The target is beta-mammal toxin Css4, a scorpion toxin: MNSLLMITACLALVGTVWAKEGYLVNSYTGCKFECFKLGDNDYCLRECRQQYGKGSGGYCYAFGCWCTHLYEQAVVWPLPNKTCNGK

The starting binder is an antibody Fv: VH: QVQLVQSGAEVKKPGASVKVSCKASGYTSTDSDINWVRQAPGQGLEWMGEIYIDNGYTYYDEKFQGRVTMTRDTSISTAYMELSRLRSDDTAVYYCARSEYDDQGAIKYWGQGTTVTVSS VL: DIQMTQSPSFLSASVGDRVTITCRASQSIHNLLAWYQQKPEKAPKRLIYKASTLDSGVPSRFSGSGSGTEFTLTISSLQPEDFATYYCQQAFGLQSTFGQGTKLEIK

Binder residues are marked HC (heavy chain) or LC (light chain), and unmarked residues belong to the toxin. Numbering runs sequentially along each chain, without an antibody scheme. All structures and binding outcomes here are computer predictions, not measurements.

The site runs from a toxin helix bearing Leu45 and Arg49, through a loop around Lys54, to His69 and Tyr71. In the starting model, HC Asp33 and HC Glu50 meet its positive charges, CDR-L3 lies along the helix end and loop, CDR-H3 reaches His69, and CDR-L1 covers Tyr71.

## Candidate 1: LC 93

LC p.Gly93Trp, in CDR-L3, leaves predicted binding about the same. Glycine only grazes Lys54, and the much larger tryptophan does no more, while neighbouring LC Phe92 loses its packing on Gln51. The added bulk appears to find nothing to grip, and the starting design remains the running best.

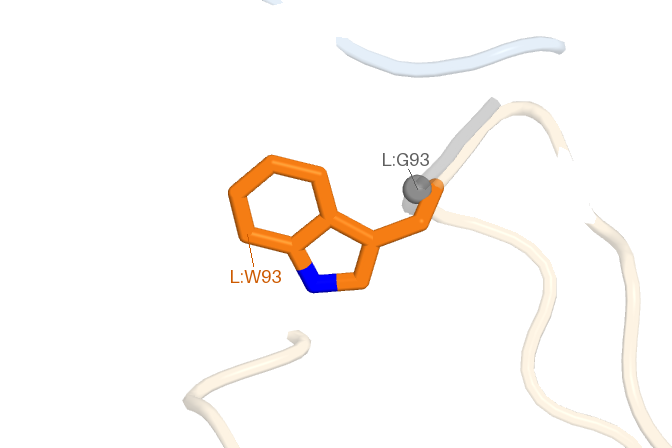
LC p.Gly93Trp, with the old residue gray and the new orange; toxin residues, blue in other close-ups, are too distant to be drawn. These views use one predicted model apiece and draw its polar contacts as dashes; the description keeps to bonds found in a majority of the models.

## Candidate 2: LC 32 and 91

The calculation disfavors LC p.Leu32Phe + LC p.Ala91Gln. In the running best, LC Leu32 of CDR-L1 rests against Tyr71, and LC Ala91 of CDR-L3 brushes Lys54 and Gly55. Both replacements are larger, but the variant cannot be placed reliably, so neither crowding nor either single edit can be established as the cause.

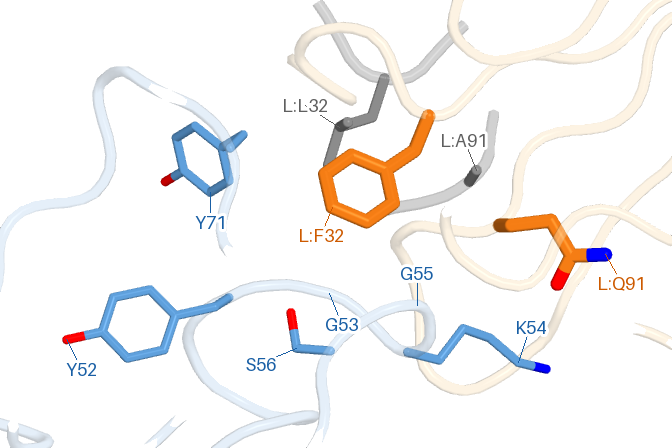
LC p.Leu32Phe + LC p.Ala91Gln beside toxin residues Tyr52 to Ser56 and Tyr71.

## Candidate 3: LC 92

LC p.Phe92Asp is expected to hurt. This CDR-L3 phenylalanine lies across Gln51, Tyr52 and Gly53, and its backbone hydrogen-bonds to that of Lys54. The variant's binding geometry is uncertain, but a short, charged aspartate probably cannot replace the ring's broad packing surface.

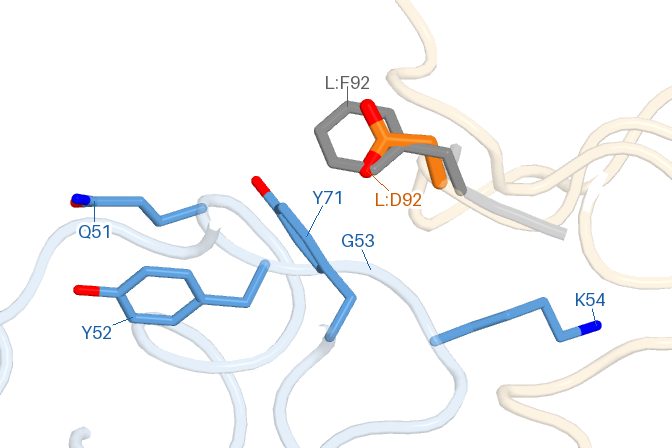
LC p.Phe92Asp with toxin residues Gln51 to Lys54 and Tyr71.

## Candidate 4: HC 50 and LC 32

HC p.Glu50Trp + LC p.Leu32Trp is strongly disfavored, and no dependable complex emerges. HC Glu50, in CDR-H2, forms salt bridges with Arg49 and Lys54, which tryptophan cannot make. That is a plausible cause, although the larger side chain facing Tyr71 from LC 32 may contribute.

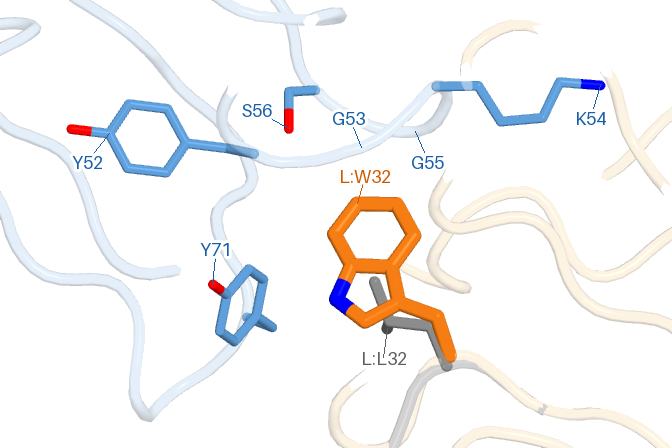
LC p.Leu32Trp, laid onto the earlier design's pose, near toxin residues Tyr52 to Ser56 and Tyr71.

## Candidate 5: LC 30

LC p.His30Gly, in CDR-L1, is expected to hurt badly. The histidine both hydrogen-bonds to Tyr71 and packs against it, and glycine has no side chain for either job. The model cannot settle on a placement, but this lone edit suggests that covering Tyr71 matters. Glycine may also loosen the loop.

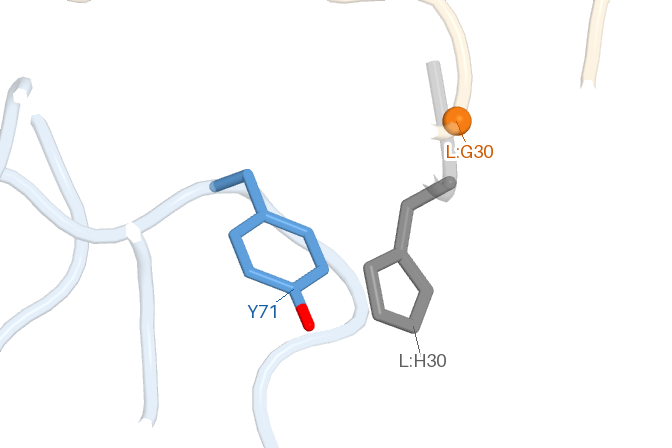
LC p.His30Gly next to toxin Tyr71.

## Candidate 6: HC 57 and LC 94

The calculation is essentially indifferent to HC p.Tyr57Ser + LC p.Leu94Phe. HC Tyr57, in CDR-H2, has only a glancing contact with Arg46, and serine keeps no steady one. In CDR-L3, phenylalanine preserves the leucine's packing on Arg49 and Gln50, while packing on Lys54 gives way to a backbone hydrogen bond. LC Ser96 also trades packing on Lys54 for a hydrogen bond. These exchanges seem to balance, and neither edit is kept.

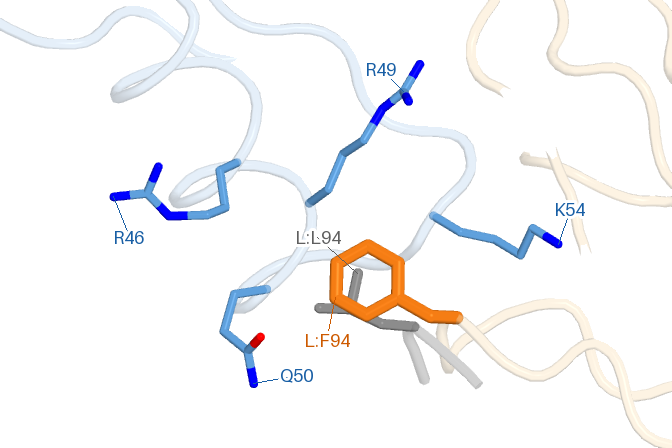
LC p.Leu94Phe among toxin Arg46, Arg49, Gln50 and Lys54.

## Candidate 7: LC 91

LC p.Ala91Leu is expected to help, and it becomes the running best. Where alanine merely skims Lys54 and Gly55, leucine makes a backbone-to-backbone hydrogen bond with Lys54. Framework residue HC Trp47 now packs against that lysine, and HC Tyr57 against Leu45, although HC Asp54 comes close to the like-charged Asp40.

Alanine has the same backbone atoms as leucine, so the new bond suggests an indirect effect: the larger nonpolar side chain may seat the toxin a little differently.

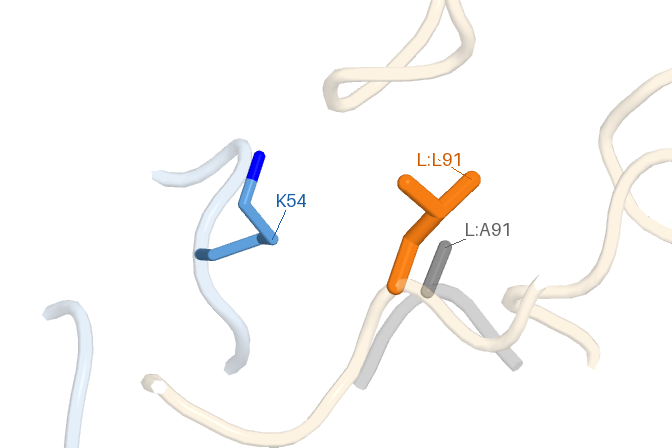
LC p.Ala91Leu beside toxin Lys54.

## Candidate 8: HC 54 and 105

HC p.Asp54Asn + HC p.Gly105Pro is heavily disfavored against the new running best. In principle, asparagine in CDR-H2 should ease the repulsion from Asp40. However, HC Gly105 in CDR-H3 sits just within reach of Lys54 and Gly55, and proline there adds bulk and restricts the backbone. The proline is the likelier culprit, though paired edits and an unreliable structure leave this open.

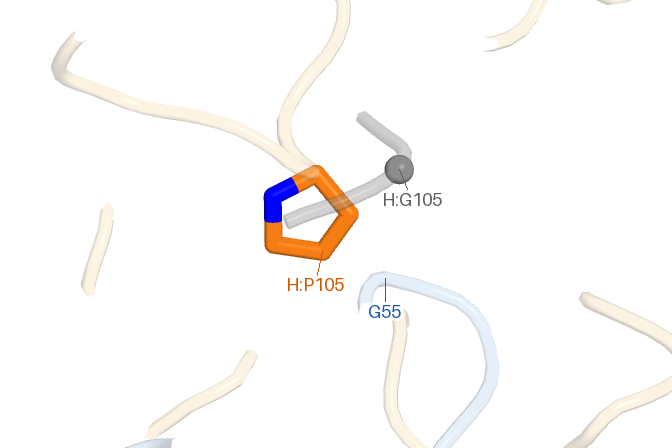
HC p.Gly105Pro near toxin Gly55.

## Candidate 9: LC 91 and 96

LC p.Leu91Asp + LC p.Ser96Asp is expected to hurt severely. Both CDR-L3 positions meet Lys54, LC Leu91 through its backbone and LC Ser96 by packing. Acids might seem to suit a lysine, but this one already pairs with HC Glu50. No trustworthy arrangement is found, perhaps because extra carboxylates repel one another and are costly to strip of water.

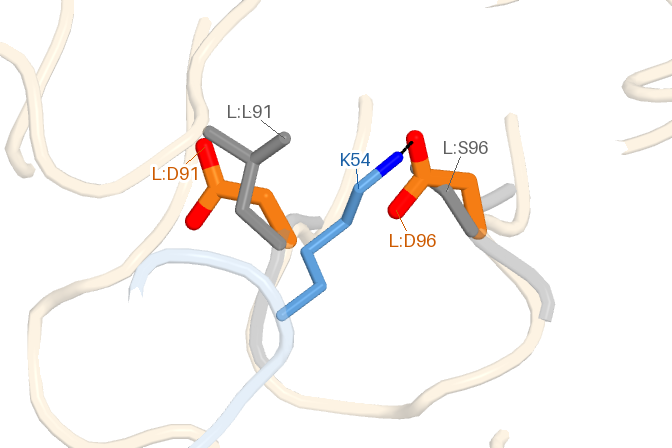
LC p.Leu91Asp + LC p.Ser96Asp with toxin Lys54.

## Candidate 10: HC 104 and LC 94

The calculation sharply disfavors HC p.Gln104Glu + LC p.Leu94Phe, leaving the complex unresolved. In the running best, HC Gln104 of CDR-H3 hydrogen-bonds to the Leu70 backbone, and LC Leu94 leans on Arg49 and Gln50. The phenylalanine is tolerated in candidate 6, albeit in another background, so suspicion falls on glutamate, which adds a charge and lacks glutamine's hydrogen-bond donor.

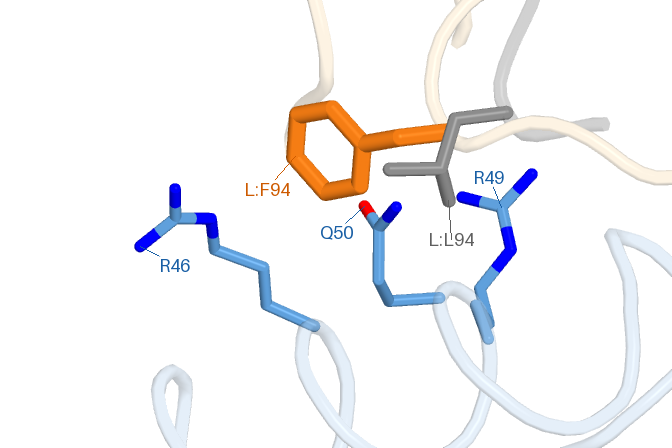
LC p.Leu94Phe alongside toxin Arg46, Arg49 and Gln50.

## Candidate 11: HC 50 and 104

HC p.Glu50Gln + HC p.Gln104Val is expected to hurt greatly. Glutamine at HC 50 keeps the shape but drops the charge that pairs with Arg49 and Lys54. A valine side chain at HC 104 cannot hydrogen-bond to the Leu70 backbone. Either loss could be responsible, and the modelled structure is too uncertain to say more.

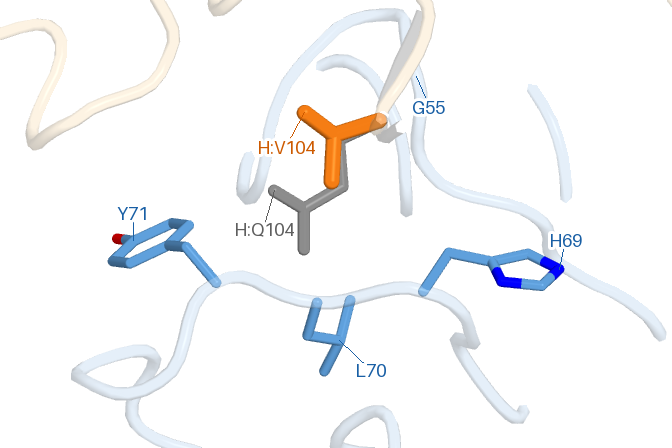
HC p.Gln104Val, superposed on the earlier design's pose, with toxin Gly55, His69, Leu70 and Tyr71.

## Candidate 12: HC 104 and LC 94

HC p.Gln104Thr + LC p.Leu94Asp is disfavored by the calculation. The shorter threonine loses the bond to Leu70 and only brushes Gly55 and His69. Aspartate replaces the leucine's packing with a salt bridge and a backbone hydrogen bond to Arg49.

Elsewhere, HC Tyr52 gains a hydrogen bond to Arg49, HC Tyr59 settles against Leu45 and Arg49, and HC Asp54 no longer crowds Asp40. But HC Asp33 loses its salt bridge with Arg49, and HC Asn55 its hydrogen bond to Asp42. A new salt bridge may thus simply displace an existing one.

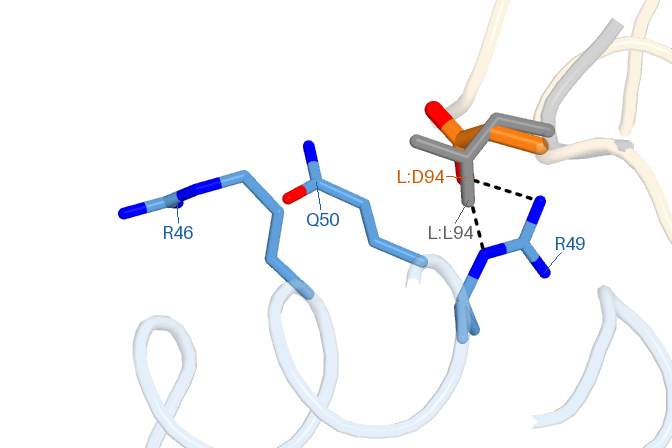
LC p.Leu94Asp with toxin Arg46, Arg49 and Gln50.

## Candidate 13: HC 50 and 105

With HC p.Glu50Ile + HC p.Gly105Tyr, the design is strongly disfavored and has no convincing placement. Isoleucine removes the charge facing Arg49 and Lys54, while tyrosine puts a large ring where glycine lies close to Lys54 and Gly55. Lost charge pairing and crowding are both plausible.

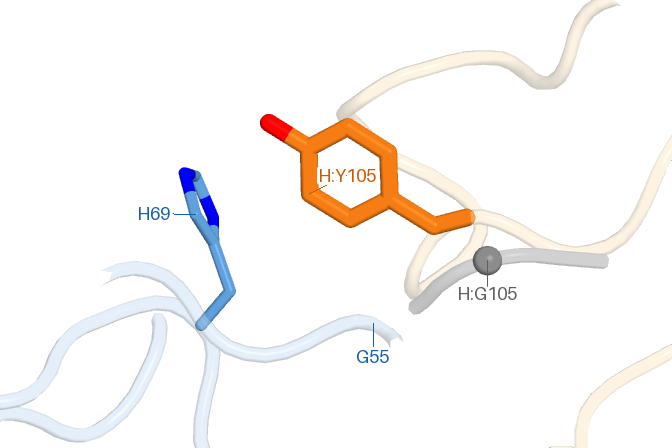
HC p.Gly105Tyr, overlaid on the earlier design's pose, near toxin Gly55 and His69.

## Candidate 14: HC 101 and 102

HC p.Tyr101Leu + HC p.Asp102Glu is strongly favored, and both CDR-H3 edits join LC p.Ala91Leu in the running best. Leucine keeps the tyrosine's packing on His69 and also reaches Ser56. Glutamate gives up the aspartate's hydrogen bond to His69, retaining only a faint contact. Over in CDR-H2, HC Asn55 gains a hydrogen bond and packing with Asp40.

The reshaped loop may let the heavy chain fit more closely. Still, these modest changes do not fully explain so large a gain, and neither edit can claim it alone.

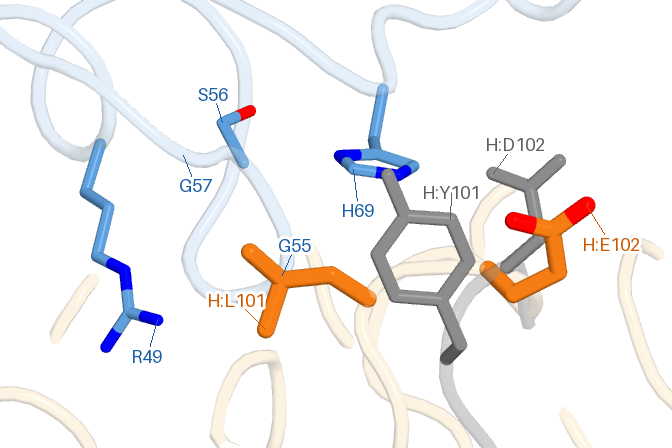
HC p.Tyr101Leu + HC p.Asp102Glu, with the old binder laid onto the new pose, near toxin Arg49, Gly55 to Gly57 and His69.

## Candidate 15: LC 30

LC p.His30Tyr is expected neither to help nor to hurt, and is not carried forward. Tyrosine keeps the packing against Tyr71 but lacks the histidine's hydrogen bond. Set beside the glycine of candidate 5, this suggests that a ring's packing matters more here than that bond.

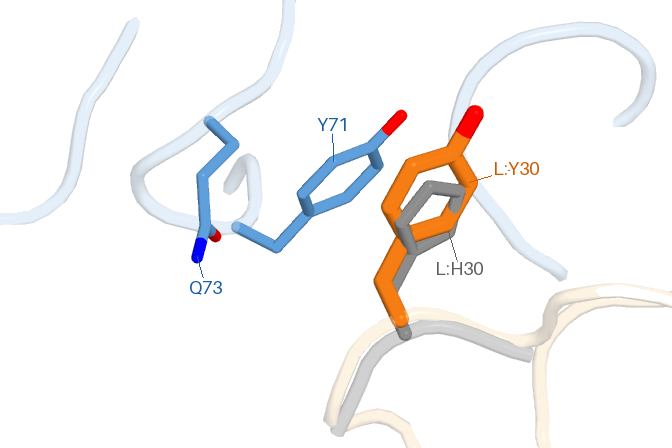
LC p.His30Tyr beside toxin Tyr71 and Gln73.

## The final design and what the target wants

The overall best is candidate 14, which carries LC p.Ala91Leu + HC p.Tyr101Leu + HC p.Asp102Glu. Its interface is modelled with confidence, and it is predicted to bind far better than the starting design.

Its sequence is: VH: QVQLVQSGAEVKKPGASVKVSCKASGYTSTDSDINWVRQAPGQGLEWMGEIYIDNGYTYYDEKFQGRVTMTRDTSISTAYMELSRLRSDDTAVYYCARSELEDQGAIKYWGQGTTVTVSS VL: DIQMTQSPSFLSASVGDRVTITCRASQSIHNLLAWYQQKPEKAPKRLIYKASTLDSGVPSRFSGSGSGTEFTLTISSLQPEDFATYYCQQLFGLQSTFGQGTKLEIK

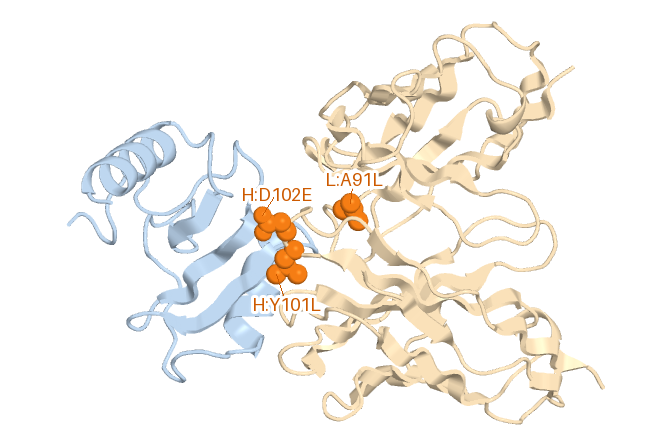
The whole final complex, with the toxin pale blue, the binder pale orange and the side chains changed from the start as orange spheres.

The predictions favor a binder that meets Arg49 with the acids HC Asp33 and HC Glu50, the latter also pairing with Lys54. Around that lysine they favor otherwise uncharged neighbours: a hydrogen bond from HC Asn35, and packing from HC Trp47, LC Ser96 and a leucine at LC 91. The helix end appears to suit an aromatic ring at LC 92 and a nonpolar side chain at LC 94. Across the site, the preferred design has a ring at LC 30 and leucine at LC 32 against Tyr71, glutamine at HC 104 for the Leu70 backbone, and HC Leu101 together with HC Glu102 near His69.

The predictions argue against removing the LC 30 side chain or putting aspartate into the contacting positions of CDR-L3, despite the positive charges nearby. Every candidate that replaces HC Glu50, HC Gln104, HC Gly105 or LC Leu32 is also disfavored, though each carries another edit, so the case for keeping any one of them is less direct.